# Varying a minibinder against a Sulfurimonas AMMECR1 domain-containing protein

The starting design was a 64-residue minibinder, modelled against an AMMECR1 domain-containing protein from Sulfurimonas.

Starting binder: MVREIFLSRAAFLRAELEAQIRLPYSPPEIEDGVVSVHAFDPETGERVVLKHELRPDDDPLDFF

Target, possibly one domain of the full protein: MLDDVVLSLAKTTLLHHFSKKEDLDKDGLLKQYPQLAQKRASFVTLYKNGNLRGCIGSIIAHRTLYDDIVSNTLMSAFRDSRFSPLQEDELSELSLEVSVLSVPEELEYSSYEELLKMITPHKDGLILEHDHYHGTFLPQVWQQLPKTEDFLEHLSFKAGANPSIYTQNPKILKYRVDAKEARFDEISLL

Backbone model:
């Protein structure tokens, strides 16, 4: 279960950037919230008045969740090339969303039909790996491809292959995304 | 100003995969027949936009 602390960390990161909050006690926070010490990938999304304002994240876990959220918050606010750097006077109009990816789980299957039964539409993100073919779909792709056969077909093309790859028993991993979202002003400070 | 790099289908998909593995990035977007990924140059750390102009035989659903 994802803790609301992920939102508090993102909010405090922004406030610290604008000199409105002192440095965080990282070691103390990692002791109080052990999930922040786990190596996990995340996305931080900023919304302004219901519209995307910035979204940067990581697919591969390569650092603690704490460090990933802090970095992605700053990237989403100030280094997303679709938007100008966030200004302090925008803060009260924001909503923040922090999404955390599970560690991918390799699926053990012996047929295409079995593989189809192991995949949960609208929940599972997928990673396809076979030889030099690699592709990833986030769970949000189900909105465009709600049928699992279609989802897998297009994933094979994204990986640079074609659907016949599934006759070769490729490596398939699944993962989930858990998220917390709230209006900036309603998020508890750390 | 952010550097834009137009790539063939194969080069775009390879570069997008590299961004997923190694760097923070934004998810792919499609607008006006162009798929874009906002990423970072691994050598300079500067922002970069990877772009592929969809050809008639491209299925946009292959790029999400």

All structures and changes in binding described here were computed, and none was measured.

The binder's helix laid Leu13 and Glu16 against target Lys158, Leu17 against His134 and Gln20 against Ile59. In the following loop, Tyr25 met target Gly57 and Ile59, while Pro27 rested on Phe43 and Leu138. The binder's strands faced target Met75, Arg79, Ser81 and Arg82, and its C-terminal loop lay across target residues including Val141, Gln144, Leu145, His154 and Phe157. Each mutation was made in the binder, starting from the best design so far, and was judged against that design.

## 1. Pro24Leu

Pro24Leu appeared strongly detrimental to predicted binding. This loop proline had only grazed target Ile56, Gly57, Arg63 and Asn72, yet the mutant could not be placed reliably. Proline restricts the backbone, so it may have mattered by shaping the loop that presented binder Tyr25.

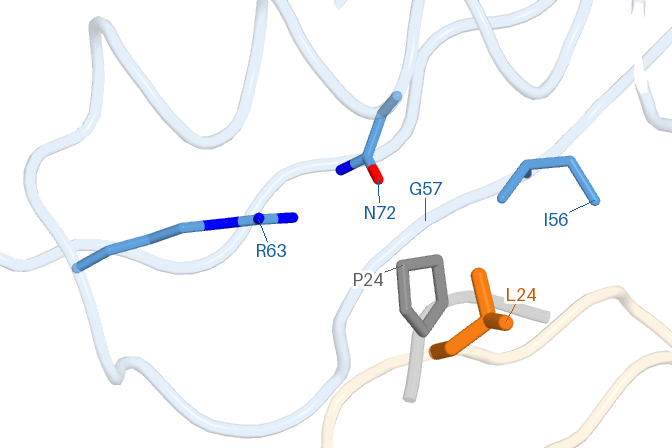
Pro24Leu, with the old side chain in gray, the new one in orange, and target Ile56, Gly57, Arg63 and Asn72 in blue. Here and below, any dashes link polar atoms that lie close in one sampled model; the text goes by what most predictions agree on, which may be fewer bonds.

## 2. Phe40Val

With Phe40Val, the binder was predicted to bind about as before. On the third strand, phenylalanine had covered target Met75 and Arg79. The smaller valine reached only Met75, while binder Tyr25 picked up target Phe43, perhaps in compensation. The mutation was not adopted.

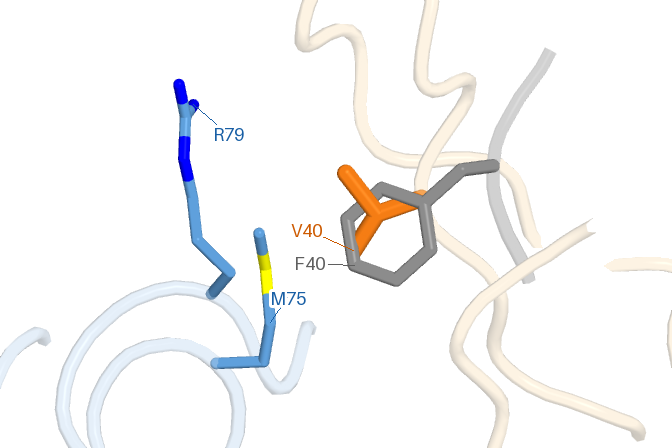
Phe40Val beside target Met75 and Arg79.

## 3. Leu61Ile

What Leu61Ile did to predicted binding was reduce it. In the C-terminal loop, leucine had nestled against target Gln144, Leu145 and His154, whereas the mutant gave no dependable complex. Isoleucine is similarly hydrophobic but branches nearer the backbone, which suggests that shape mattered here.

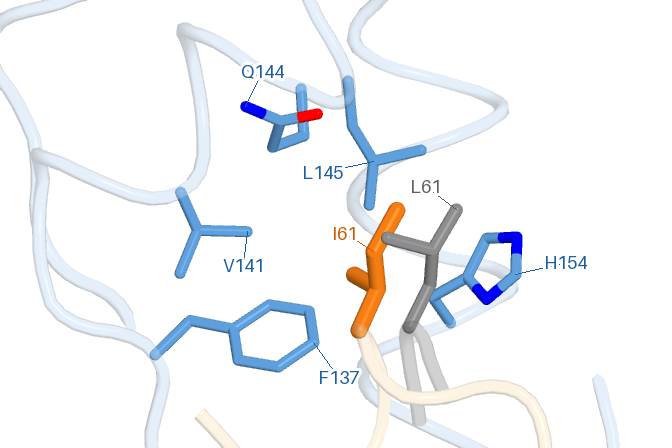
Leu61Ile among target Phe137, Val141, Gln144, Leu145 and His154.

## 4. Asp62Tyr

The computed verdict on Asp62Tyr was probably a much worse binder. The loop aspartate had hydrogen-bonded to target His154 and leaned on Phe157. No convincing arrangement emerged with tyrosine, whose bulky ring presumably could not reproduce that short polar link.

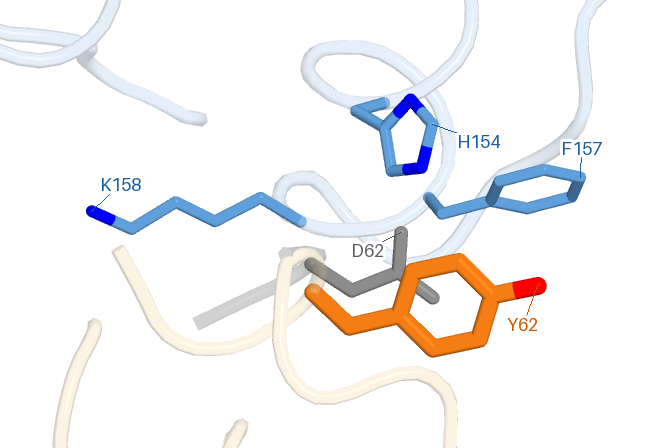
Asp62Tyr near target His154, Phe157 and Lys158.

## 5. Leu13Glu

The Leu13Glu mutant was expected to lose affinity. Leucine had packed from the helix against target Lys158, and with glutamate the binder's placement became uncertain. An acid beside a lysine looks attractive, but much of lysine is hydrocarbon, and a nonpolar neighbour may have suited it better here.

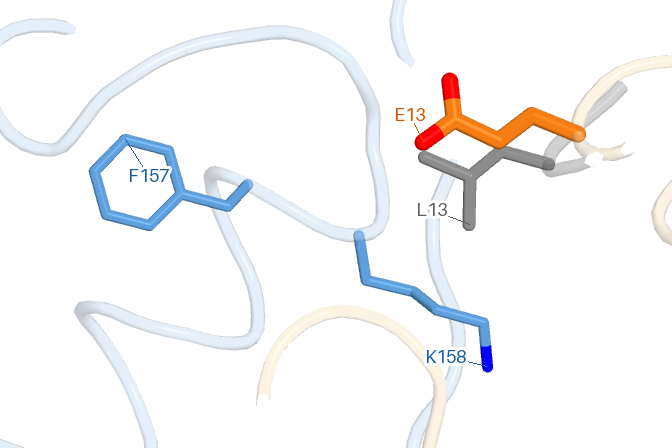
Leu13Glu alongside target Phe157 and Lys158.

## 6. Tyr25Glu

Tyr25Glu looked highly damaging to modelled binding. The loop tyrosine had rested on target Ile59 and made a backbone-to-backbone hydrogen bond with Gly57. The mutant had no trustworthy fit. Glutamate offers the same backbone groups, so exchanging a ring for a charge was the likelier cause.

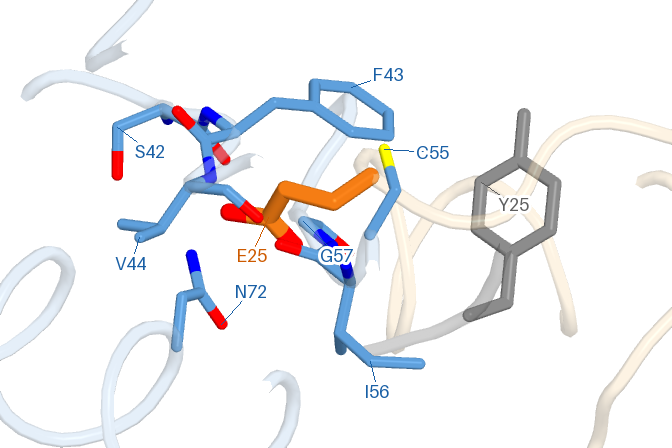
Tyr25Glu laid onto the earlier design's pose, near target residues including Phe43, Cys55, Ile56 and Gly57.

## 7. Gln20Met

Carrying Gln20Met, the binder was predicted to bind far less readily. Glutamine had touched target Ile59 from the helix, and the mutant could not be positioned with confidence. That contact does not explain the loss, since methionine ought to suit an isoleucine; the polar amide may have had a role of its own.

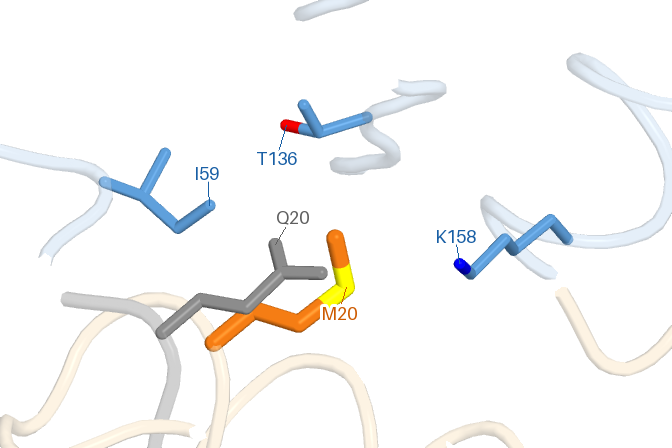
Gln20Met with target Ile59, Thr136 and Lys158.

## 8. Leu61Ser

The effect of Leu61Ser was to weaken predicted binding. The packing against target Gln144, Leu145 and His154 gave way to an uncertain complex. Small, polar serine probably could not fill the space leucine had occupied.

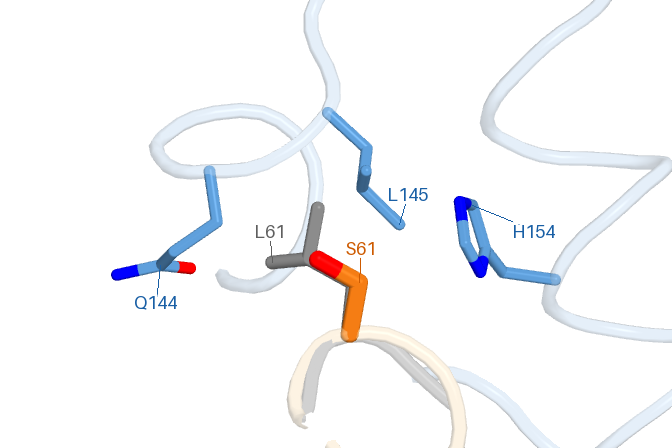
Leu61Ser facing target Gln144, Leu145 and His154.

## 9. Phe64Leu

Phe64Leu was computed to be a probable improvement in binding. The terminal phenylalanine had contacted target Val141 and Gln144, with its backbone hydrogen-bonded to Lys158. Leucine kept all of this and added Phe137 and Leu145, while binder Pro24 gained target Met75. A compact, branched side chain seemed to settle into this hydrophobic patch better than a flat ring. The mutation was carried forward.

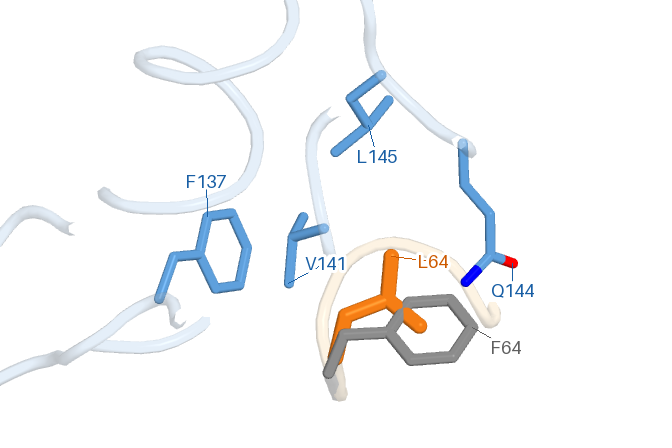
Phe64Leu among target Phe137, Val141, Gln144 and Leu145.

## 10. Tyr25Phe

Tyr25Phe was expected to roughly keep the affinity of the best design so far. Phenylalanine retained the backbone bond to target Gly57 and the contact with Ile59, and added packing on Phe43, Gly57 and Ser58. Binder Pro24, however, lost target Met75. The hydroxyl seemed dispensable provided the ring remained, but with no clear gain, tyrosine stayed.

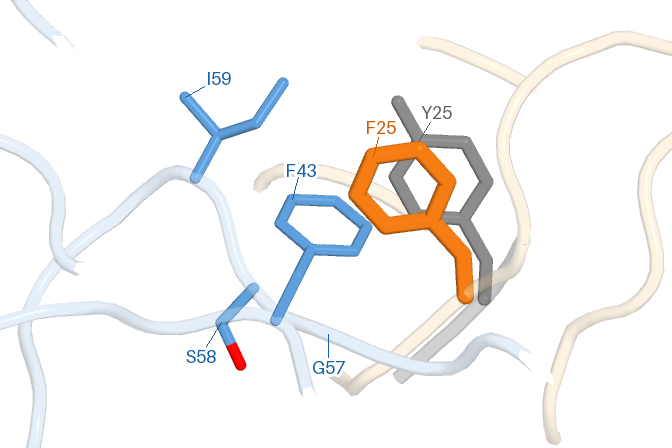
Tyr25Phe beside target Phe43, Gly57, Ser58 and Ile59.

## 11. Phe63Asp

Phe63Asp appeared very harmful to predicted binding. The phenylalanine had merely brushed target Lys158, so interface contacts do not explain why the mutant lacked a reliable pose. The ring may have supported the binder's own C-terminal loop, or another acid beside binder Asp62 may have disturbed it.

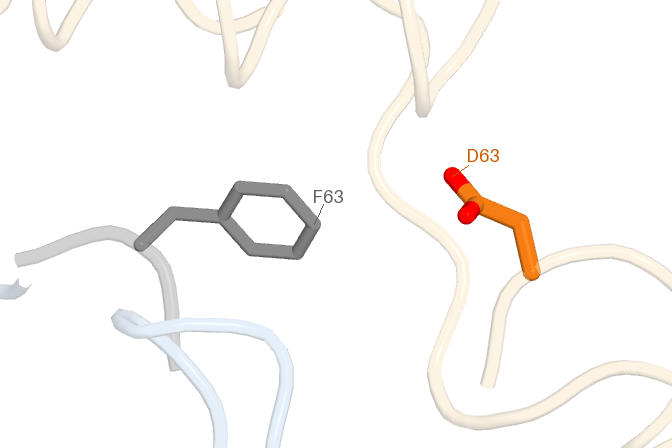
Phe63Asp laid onto the earlier design's pose, with no target residue close enough to draw.

## 12. Leu61Val

With Leu61Val, the modelled binder engaged the target less readily. Valine still touched target Leu145 and His154, as leucine did in the best design so far, but binder Leu64 lost target Phe137. Shorter than leucine and branched like isoleucine, valine may have altered how the whole loop sat.

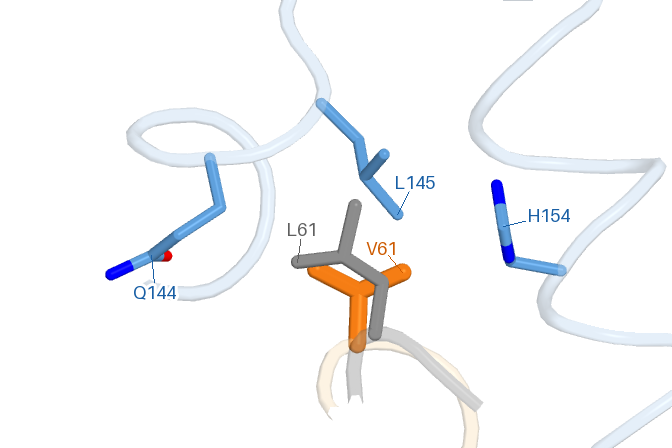
Leu61Val next to target Gln144, Leu145 and His154.

## 13. Leu61Glu

What Leu61Glu did was cut predicted binding sharply. Leucine had lain against target Leu145 and His154, and no credible complex was found with glutamate. Burying a charge is costly, which could explain a steeper drop than the uncharged replacements produced.

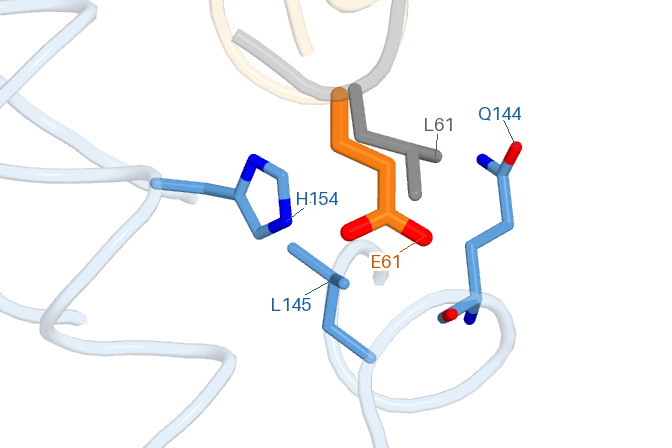
Leu61Glu laid onto the earlier design's pose, beside target Gln144, Leu145 and His154.

## 14. Glu29Phe

The prediction for Glu29Phe was probably a neutral change. On the second strand, glutamate had both packed against target Arg82 and formed a salt bridge with it, and phenylalanine kept only the packing. Either the bridge was worth little or a ring against arginine made up for it. Glutamate was retained.

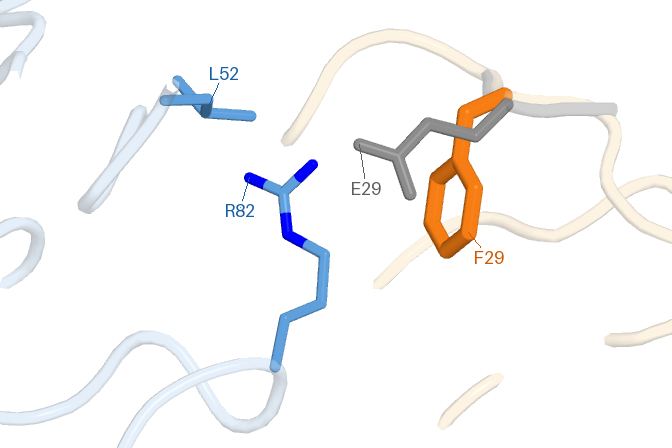
Glu29Phe near target Leu52 and Arg82.

## 15. Asp62Glu

The Asp62Glu mutant was predicted to lose a great deal of affinity. The charge was unchanged, yet the binder could no longer be placed securely. Together with the tyrosine result, this suggests that bonding to target His154 while fitting against Phe157 depended on aspartate's short reach.

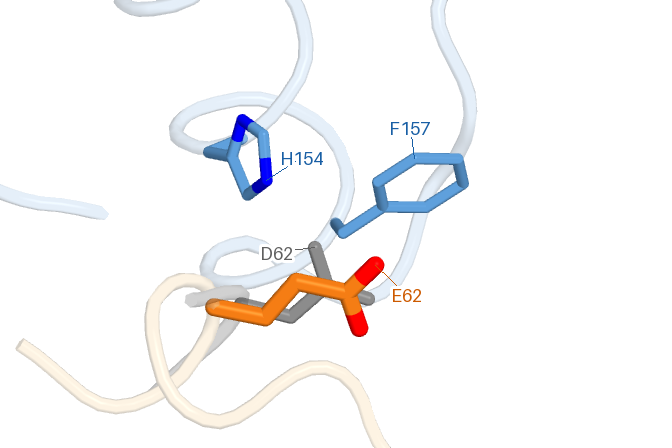
Asp62Glu with target His154 and Phe157.

## 16. Leu17Trp

Leu17Trp appeared beneficial to predicted binding. From the helix, leucine had reached only target His134, whereas tryptophan spread over the strand residues Ile127, His134, Gly135 and Thr136. Binder Ile21 also gained target Ile60, although binder Gln20 lost a hydrogen bond to target Thr136 present in the preceding best design. The broad indole probably covered enough surface to outweigh that loss. The mutation was kept alongside Phe64Leu.

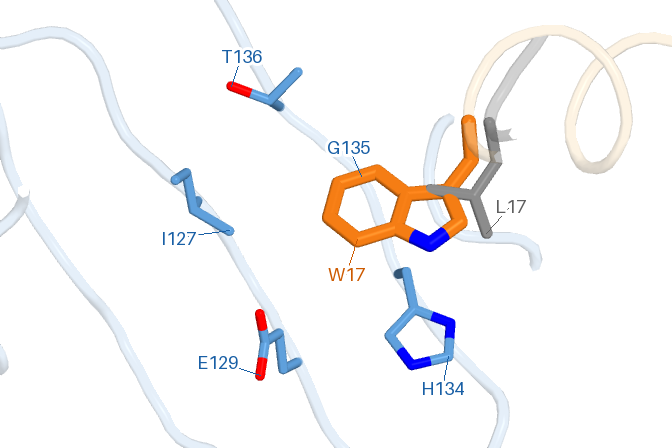
Leu17Trp against target Ile127, Glu129, His134, Gly135 and Thr136.

## 17. Ser26Tyr

Given Ser26Tyr, the binder was expected to bind less readily. The loop serine had scarcely met target Cys55, Ile56 and Arg82. Tyrosine packed against Ile56 and Arg82, and binder Arg47 gained a hydrogen bond to the backbone of target Arg79. These added contacts do not account for the decline; the ring may have strained the loop.

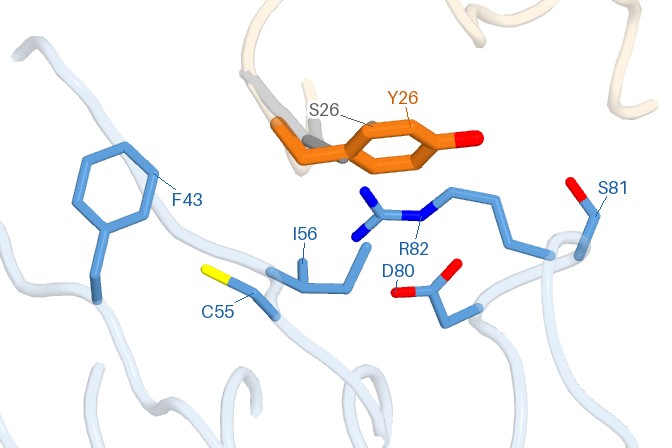
Ser26Tyr amid target Phe43, Cys55, Ile56, Asp80, Ser81 and Arg82.

## 18. Phe40Val

Made now on Leu17Trp+Phe64Leu, Phe40Val had the effect of improving predicted binding. This time valine held both of phenylalanine's partners, target Met75 and Arg79, and binder Tyr25 gained packing on target Gly57 and Ser58. The same mutation had been neutral in the starting design, so the intervening changes may have seated the binder in a way that favored a smaller side chain. It was kept.

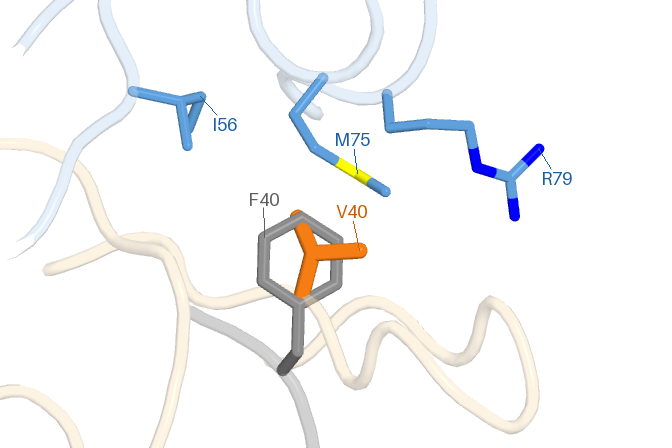
Phe40Val beside target Ile56, Met75 and Arg79.

## The final design and what the target wants

The best design overall was Leu17Trp+Phe40Val+Phe64Leu, predicted to bind far better than the start, with a confidently modelled interface.

Final binder: MVREIFLSRAAFLRAEWEAQIRLPYSPPEIEDGVVSVHAVDPETGERVVLKHELRPDDDPLDFL

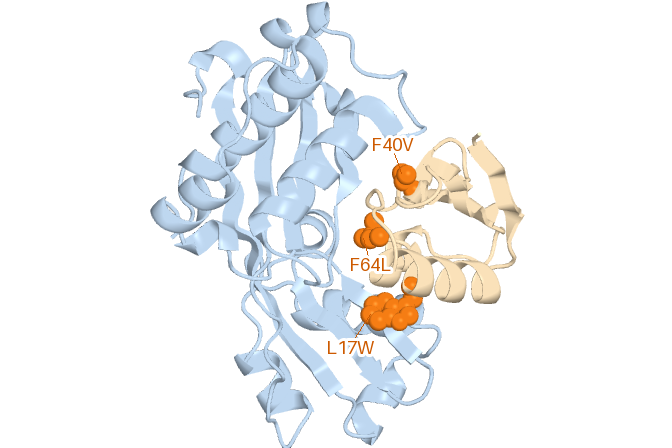
The whole final complex, with the target in pale blue, the binder in pale orange and the side chains changed by Leu17Trp+Phe40Val+Phe64Leu as orange spheres.

Along the binder's helix, the predictions favored a broad aromatic at position 17 over the target strand around His134, leucine at 13 against target Lys158, and glutamine at 20. In the following loop they favored proline at 24, an aromatic ring at 25 beside target Gly57 and Ile59, and serine over bulky tyrosine at 26. The binder's strands were more tolerant. Position 29 accepted glutamate or phenylalanine against target Arg82, and valine at 40 matched or bettered phenylalanine, depending on the background.

The C-terminal loop called for precise shapes: leucine at 61, aspartate at 62 for target His154, phenylalanine over aspartate at 63, and leucine at 64 against target Phe137, Val141 and Leu145. The predictions argued against acids at binder positions 13, 25, 61 and 63, and against assuming that conservative swaps such as Leu61Ile and Asp62Glu, or changes to residues that hardly touch the target, are safe.